# Nanobody substitutions against a mimivirus prolyl 4-hydroxylase

A tyrosine on a target loop is the landmark of this site: the nanobody's CDR2 rests against it while CDR3 reaches it with a backbone hydrogen bond. The target is the Fe2OG dioxygenase domain of a putative prolyl 4-hydroxylase from Acanthamoeba polyphaga mimivirus, and the binder is a 124-residue VHH.

Target sequence: NAEDLQVVRYLPNQYYNEHHDSCCDSSKQCSEFIERGGQRILTVLIYLNNEFSDGHTYFPNLNQKFKPKTGDALVFYPLANNSNKCHPYSLHAGMPVTSGEKWIANLWFRE

Starting nanobody: DVQLVESGGGLVQPGGSLRLSCAASGRIYSNDSMGWFRQAPGKEREFIGAINIGGGLTYYAVSEKGRFTISRDNSKNTLYLQMNSLRPEDTAVYYCAASRGWLGRNSPDDMDYWGQGTLVTVSS

The predicted pose of the binder on its target:
Amino acid sequence: NAEDLQVVRYLPNQYYNEHHDSCCDSSKQCSEFIERGGQRILTVLIYLNNEFSDGHTYFPNLNQKFKPKTGDALVFYPLANNSNKCHPYSLHAGMPVTSGEKWIANLWFRE
Amino acid sequence: DVQLVESGGGLVQPGGSLRLSCAASGRIYSNDSMGWFRQAPGKEREFIGAINIGGGLTYYAVSEKGRFTISRDNSKNTLYLQMNSLRPEDTAVYYCAASRGWLGRNSPDDMDYWGQGTLVTVSS
Repeated sequence: NAEDLQVVRYLPNQYYNEHHDSCCDSSKQCSEFIERGGQRILTVLIYLNNEFSDGHTYFPNLNQKFKPKTGDALVFYPLANNSNKCHPYSLHAGMPVTSGEKWIANLWFRE
Repeated sequence: DVQLVESGGGLVQPGGSLRLSCAASGRIYSNDSMGWFRQAPGKEREFIGAINIGGGLTYYAVSEKGRFTISRDNSKNTLYLQMNSLRPEDTAVYYCAASRGWLGRNSPDDMDYWGQGTLVTVSS
């Protein structure tokens, strides 16, 4: 099941801290998220423009940054194989934009 | 607990502009989001957009055609919705909402806190 497409804008100095797209703790918020629609099992992160500086998607446990071309996407699995655990290599951040405006779209698929 | 109070609604002519405010009180964390929804008569609440508190990025429903802009005053815990080129179909009650956590939430069921709403009427 796909969530509705979400369009995201970063202005200069804006960022998104390291996170997982799936919910992998025992908190009440996490349990409610899962009960309403299941876990996020696939992320498609589409870059919608290139009129900005920096703003890479950074995967710290891979020590890799990615900045695909306009119209291209990063595709990854938020959950570890055969478990309710977040995949360690899916930890990622939106690095700060230094100039221009960054536009991306998120498409999440749930169980 | 977070309390949200909207203001700035009213009557406006088509083509006009209006800025809504949402004053937040209580504890807000860097991974929380605050956003705007609206509900036209006889319709379900519709996501407009939101801001991530820590990083400042904003996100919007695809249907948002660039007429609406979300911003936040970092010093006042106040969220704004700037609405331009208003049309009669924008007539609705506009709600401020907040969710705990770090996921980009865009469903009414995902929100943990709601304001009381402020009415916007677009009519000549």

Numbering is sequential along each chain, with no antibody scheme applied. Every structure and binding outcome here comes from computation, not experiment.

That tyrosine is target Y16. CDR2 and the adjoining framework run along its loop and the nearby strand, pairing backbone to backbone with target V7, R9 and Y15. CDR3 extends toward target D21 and the helix carrying F33 and R36. All substitutions are in the nanobody, and each design is built on and compared with the best design so far, initially the starting sequence.

## 1. G55I + G56S + L57F

In CDR2, the backbones of G55 and G56 hydrogen-bond to target Y15 and Q14 respectively, while L57 lies against target V8, Y10 and Y16. The combination is computed to be strongly unfavorable, and no reliable binding mode emerges. Glycine allows backbone shapes that other residues resist, so the loop may be strained.

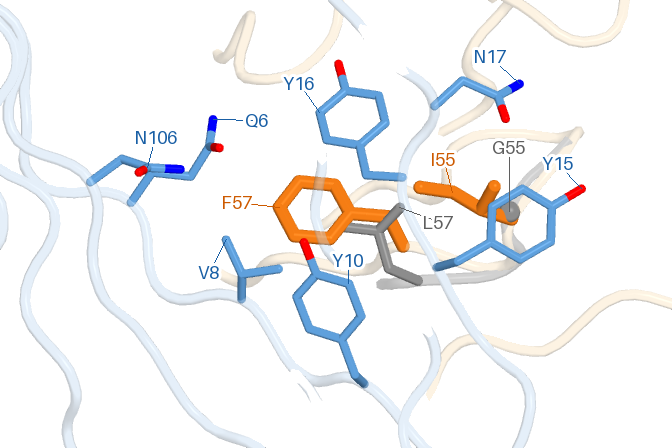
L57F and G55I laid onto the earlier pose near target V8, Y10, Y15 and Y16, with old side chains gray, new ones orange and target residues blue. Here and below, any dashes link polar atoms that lie close in one sampled model; a bond that most other predictions lack is treated as absent in the text.

## 2. Y59F

CDR2 residue Y59 rests on target Q6 and V8, and phenylalanine removes only its hydroxyl. This is predicted to diminish binding sharply, leaving the nanobody's placement uncertain. The hydroxyl appears to matter, though the starting contacts do not show why.

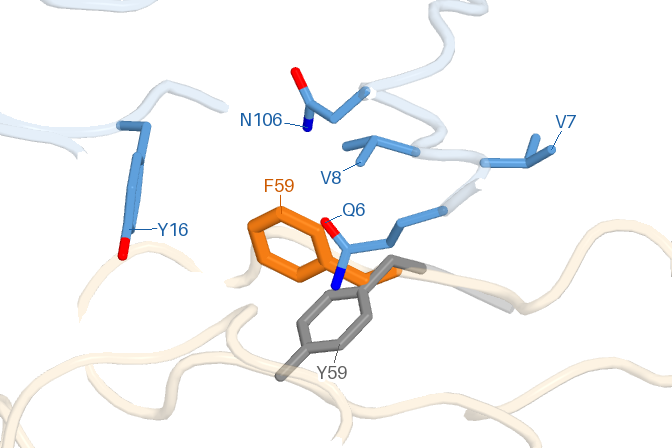
Y59F beside target Q6, V7 and V8.

## 3. Y59R + L103Y + G104R

Y59 covers target Q6 and V8. In CDR3, L103 touches target D21 and F33, and the G104 backbone bonds to target Q6. The predicted effect is negative. There is no dependable complex to inspect, but losing Y59 is a plausible contributor given design 2.

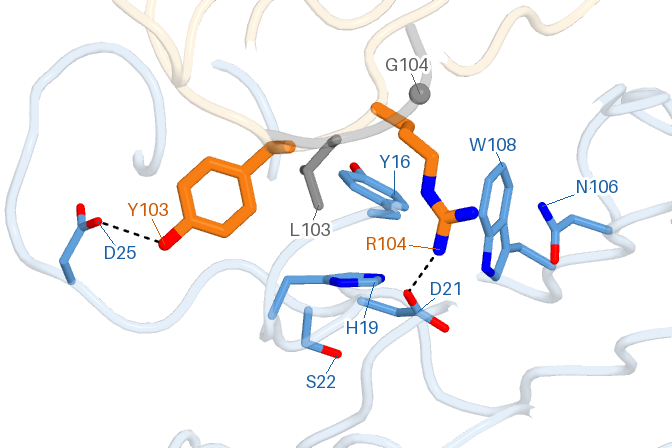
L103Y and G104R with target Y16, H19, D21 and W108.

## 4. N52Y

N52 in CDR2 sits against target Y16. Tyrosine here is predicted to boost binding greatly, and this becomes the best design so far.

Y52 keeps that packing and adds a hydrogen bond to target N17, probably because the longer side chain carries a polar tip farther out. CDR3 also adjusts: L103 now meets target Y16, and the G104 backbone bonds to target R40.

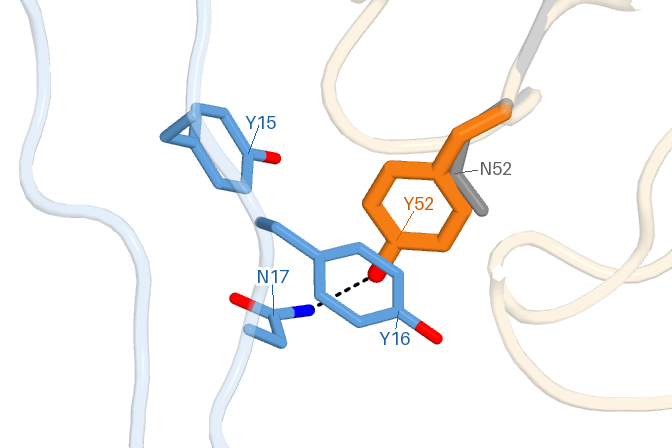
N52Y next to target Y15, Y16 and N17.

## 5. Y52M + T58D + L103W

Y52 engages target Y16 and N17, T58 in CDR2 pairs with the backbone of target R9, and L103 leans on target Y16. Replacing them is computed to be highly unfavorable, with no trustworthy pose. Methionine is poorly suited to hydrogen bonding and tryptophan may crowd CDR3, but their effects cannot be separated.

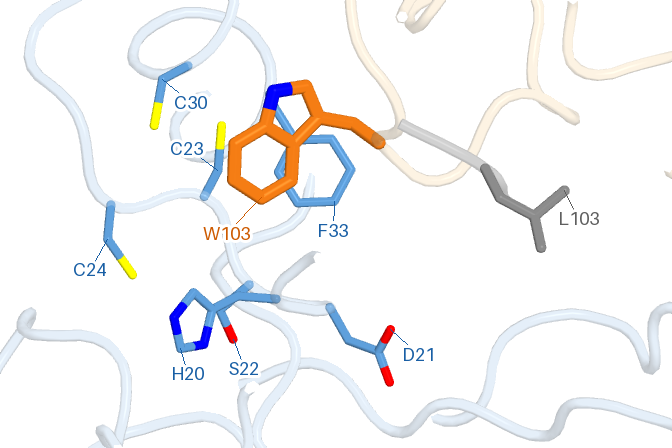
L103W placed on the earlier pose, with target D21, C23 and F33.

## 6. Y52R + G54A + L103G

Y52 and L103 both contact target Y16, Y52 also bonds to target N17, and the G54 backbone in CDR2 bonds to target Y15. Predicted binding is essentially unchanged, so these substitutions are not kept.

R52 preserves both the packing and the hydrogen bond, suggesting that a long side chain with a polar end can stand in for tyrosine. A54 and G103 only graze the target, while the G104 backbone regains its bond to target Q6.

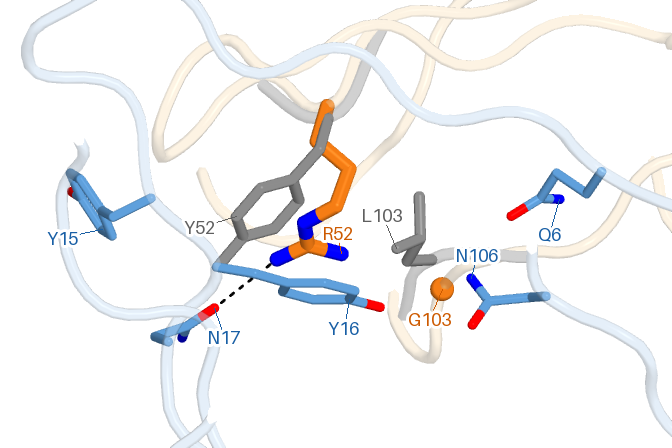
Y52R and L103G near target Y15, Y16 and N17.

## 7. G104R

G104 holds target R40 through a backbone hydrogen bond. Arginine is computed to be about neutral, and design 4 remains the best design so far.

R104 retains that bond, adds one to target Q6, and lies against target Q6, Y16 and W108. Nearby, W102 gains target Y16, H19 and H20 but leaves F33, and L103 comes off target Y16. The gains and losses may cancel.

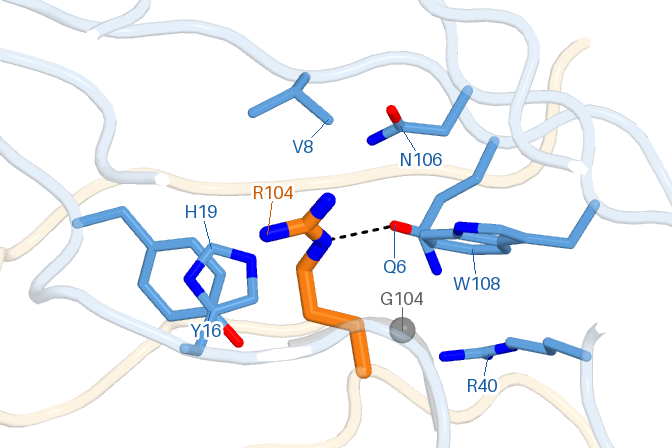
G104R among target Q6, Y16, R40 and W108.

## 8. G55D + T58M + Y59L

G55 and T58 pair with the target backbone at Y15 and R9, and Y59 lies over target Q6 and V8. The predicted effect is strongly negative, and the bound arrangement is unresolved. Since even Y59F is costly, losing the tyrosine could be enough, although the other changes may contribute.

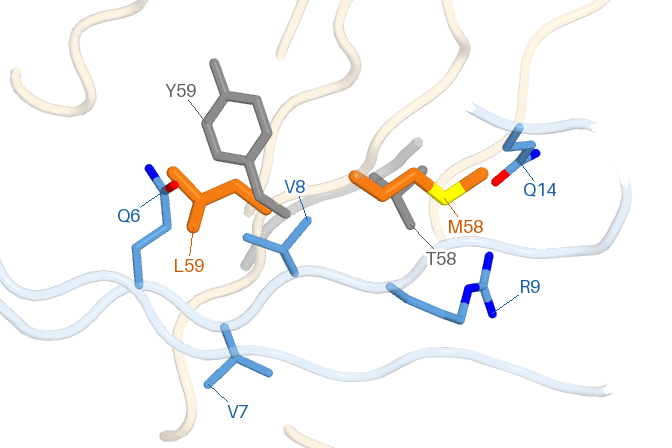
Y59L and T58M overlaid on the earlier pose along target Q6, V8 and R9.

## 9. G55D + L103E + R105G

G55 bonds to the backbone of target Y15, L103 touches target Y16, and R105 in CDR3 brushes target C23, Q29 and F33. These substitutions are predicted to diminish binding severely, without a convincing pose. Possible causes are the lost glycine and a new carboxylate near acidic target D21.

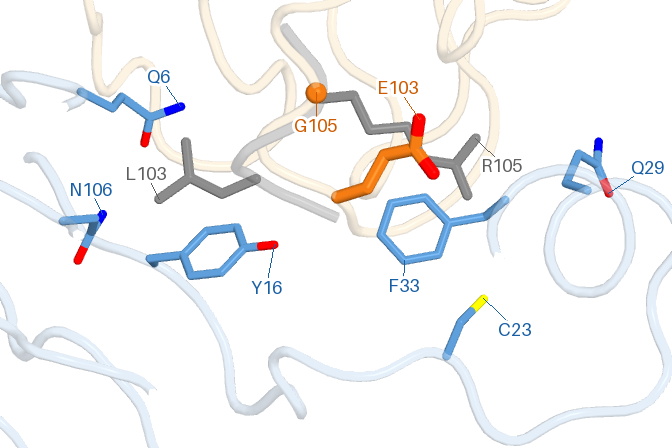
L103E and R105G laid onto the earlier pose near target Y16, C23, Q29 and F33.

## 10. Y52L

Y52 combines packing against target Y16 with a hydrogen bond to target N17. Leucine is computed to be very unfavorable.

L52 still reaches target Y16, but its side chain cannot hydrogen-bond. In CDR3, L103 trades target Y16 for C23, W102 loses target F33, and G104 loses target R40. Together with designs 4 and 6, this suggests that hydrophobic contact alone is insufficient at position 52.

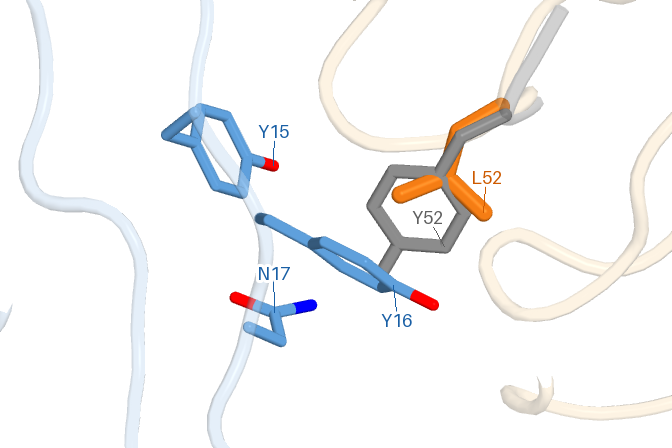
Y52L beside target Y15, Y16 and N17.

## 11. L57I + W102S + D109W

L57 sits on target V8, Y10 and Y16. In CDR3, W102 contacts target D21, C23 and F33, while D109 meets target R36 through packing and a backbone hydrogen bond. The predicted effect is positive, and all three substitutions carry forward.

I57 extends its contacts to target Q14 and Y15, S102 has no stable partner, and W109 lies against target R36. Elsewhere, R105 settles on target C23 and D110 loses its salt bridge to target R36. An indole is a good packing partner for arginine, which may help, but no substitution is tested alone.

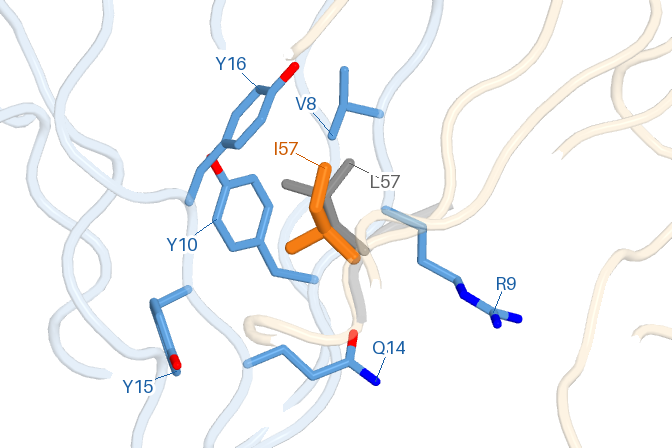
L57I with target V8, Y10, Q14, Y15 and Y16.

## 12. I57L + S102P + G104L

I57 spans target V8, Y10 and Q14 through Y16, S102 lacks a steady contact, and the G104 backbone bonds to target Y16 and R40. The set is predicted to boost binding and becomes the best design so far.

Restored L57 returns to its narrower patch. P102 rests on target H19 and makes a backbone bond to target Y16, while L104 packs against target Y16 and keeps the R40 bond. Y52 gains a bond to the target N17 backbone but loses target Y15, L103 shifts from target Y16 to D21 and F33, and framework V62 loses its backbone pairing with target L5. Proline may steady CDR3 while leucine covers more of the central tyrosine.

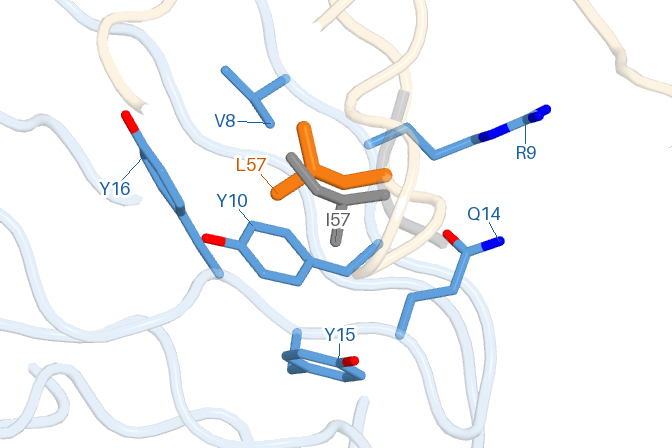
I57L against target V8, Y10 and Y16.

## 13. G54I + G56N + T58Y

G54, G56 and T58 use their backbones to bond to target Y15, Q14 and R9 respectively. Enlarging all three is computed to be strongly unfavorable, and no credible complex results. The added bulk may keep CDR2 from lying close enough for those bonds.

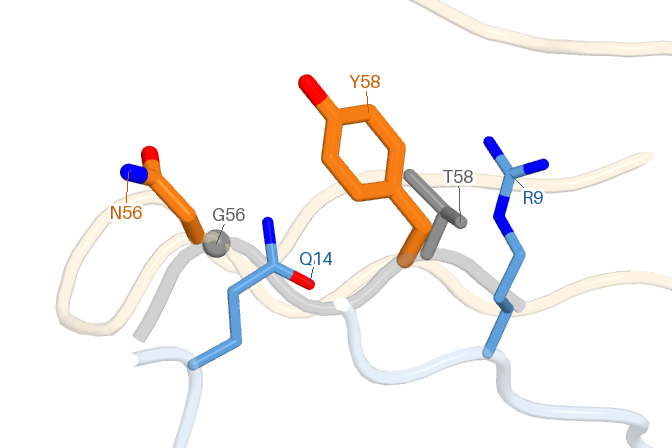
T58Y and G56N near target R9 and Q14.

## 14. G56K + L57Q + P102L

G56 bonds to target Q14, L57 covers target V8, Y10 and Y16, and P102 engages target Y16 and H19. Here the predicted effect is large and negative.

K56 keeps its backbone bond and adds packing with target Q14. However, Q57 loses target V8, L102 loses target H19, and Y52 no longer bonds to the target N17 backbone. A polar residue on a hydrophobic patch and a looser CDR3 could both contribute.

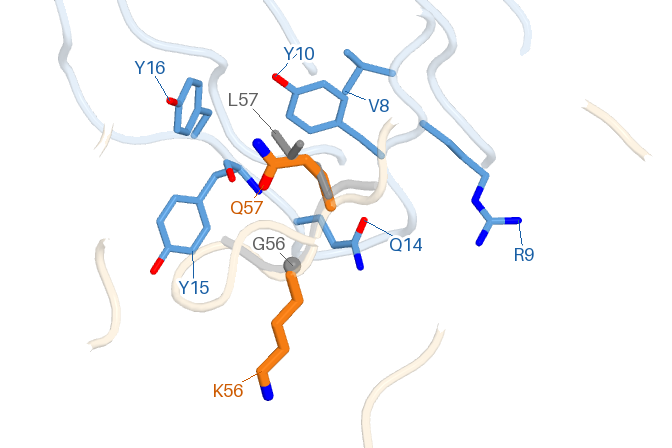
L57Q and G56K with target V8, Y10, Q14 and Y16.

## 15. Y52W + D110W + M111E

Y52 holds target Y16 and N17. In CDR3, D110 touches target F33 and forms a salt bridge with target R110, while M111 skims target R36. The changes are predicted to diminish binding greatly, and the pose is uncertain. Losing the tyrosine hydroxyl or the salt bridge could be responsible.

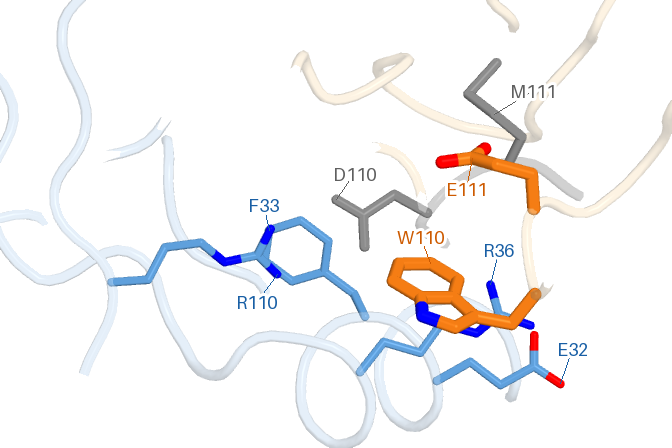
D110W and M111E set on the earlier pose beside target E32, F33, R36 and R110.

## 16. L57E + R100M + L104Y

L57 contacts target V8, Y10 and Y16, R100 in CDR3 touches target Q29, and L104 engages target Y16 and R40. This design is computed to be highly unfavorable.

E57 keeps its neighbors and adds a hydrogen bond to target Y10, and D110 gains a salt bridge to target R36. But M100 disengages, Y104 leaves target Y16 for C23 and F33, and both P102's bond to target Y16 and Y52's bond to the target N17 backbone disappear. The new polar contacts probably cannot offset these losses and the cost of partly burying a charge.

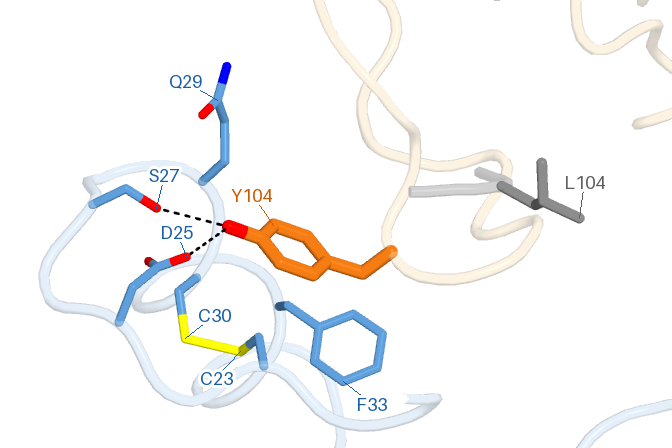
L104Y near target C23, Q29 and F33, with the old binder laid onto the new pose.

## 17. Y52F + G55Q + L104W

Y52 and L104 flank target Y16 and bond to target N17 and R40 respectively, while G55 pairs with target Y15. The predicted effect is sharply negative, with no reliable placement. Phenylalanine lacks the polar tip that position 52 seems to need, though the other substitutions could also hurt.

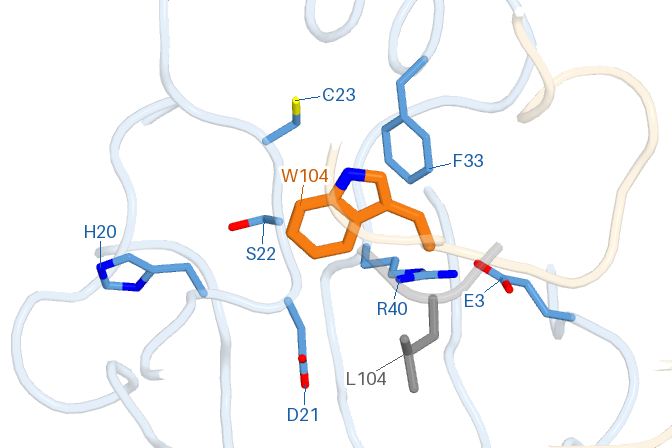
L104W overlaid on the earlier pose among target D21, C23, F33 and R40.

## 18. G55F + L57N + T58P

G55 and T58 pair with the backbones of target Y15 and R9, and L57 rests on target V8, Y10 and Y16. Swapping them is predicted to diminish binding heavily, leaving no well-defined complex. Proline has no backbone NH and suits strand pairing poorly, which is one of several possible causes.

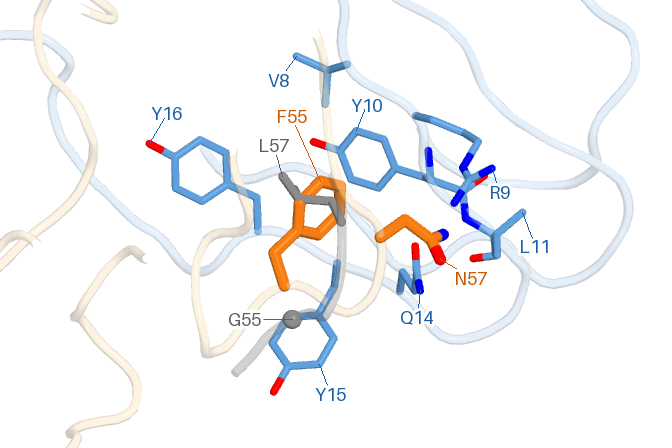
L57N and G55F laid onto the earlier pose by target V8, Y10, Y15 and Y16.

## 19. G55L + L103H + D112R

G55 pairs with target Y15, L103 contacts target D21, C23 and F33, and D112 in CDR3 sits near the like charge of target E32. The combination is computed to be very unfavorable.

L55 lies against target Y15 and Y16 without the backbone pairing, G54 loses its bond to target Y15, and Y52 loses its bonds to target N17. H103 makes only glancing contact, and R112 finds no steady partner. Despite added packing by L57 and Y60, a side chain at position 55 seems to push CDR2 out of alignment.

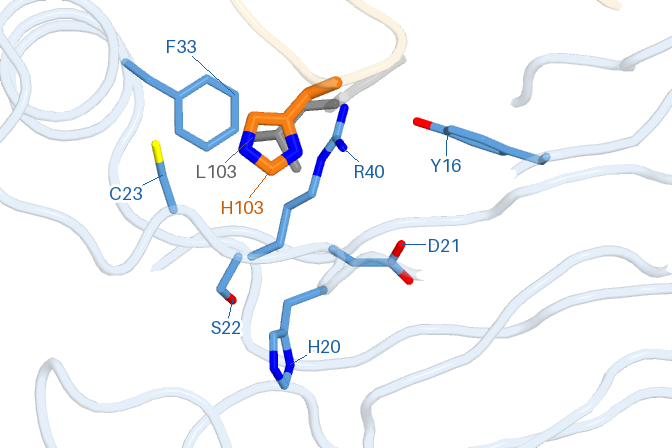
L103H with target Y16, D21, C23 and F33.

## What this target wants from a binder

The best design overall is design 12, which differs from the start by N52Y + W102P + G104L + D109W and is predicted to bind far better.

Final nanobody: DVQLVESGGGLVQPGGSLRLSCAASGRIYSNDSMGWFRQAPGKEREFIGAIYIGGGLTYYAVSEKGRFTISRDNSKNTLYLQMNSLRPEDTAVYYCAASRGPLLRNSPWDMDYWGQGTLVTVSS

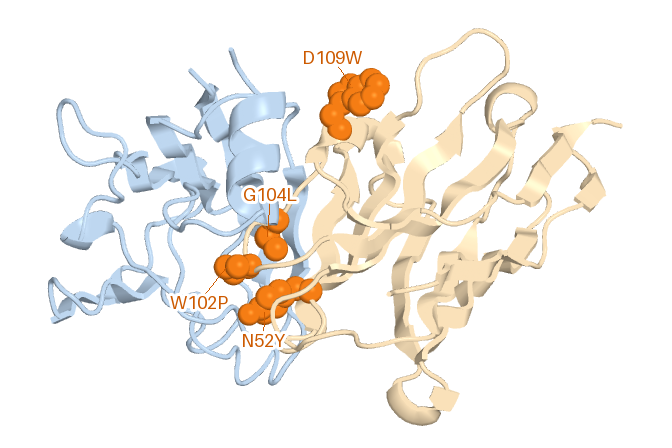
The whole final complex, with the target pale blue, the binder pale orange and side chains that differ from the start as orange spheres.

The predictions favor a binder whose residues 54 to 60 lie close along the target's loop and strand, held by backbone hydrogen bonds. That means keeping glycine at 55 and 56, a small residue at 54, leucine or isoleucine at 57, threonine at 58 and tyrosine at 59. Of these, only Y59 is tested alone. At position 52 they favor a long, polar-tipped side chain that covers target Y16 and bonds to target N17: tyrosine has the clearest support, and arginine appears tolerated.

CDR3 accepts more variety. The favored combination puts P102 by target H19, L103 by target C23 and F33, L104 on target Y16 and W109 on target R36, though their individual shares are unknown.

The models argue against bulk in the CDR2 glycine turn, polar residues at 57, a purely hydrophobic residue at 52 and replacing Y59. Extra contacts are not enough to improve predicted binding when they displace those around target Y16 and N17.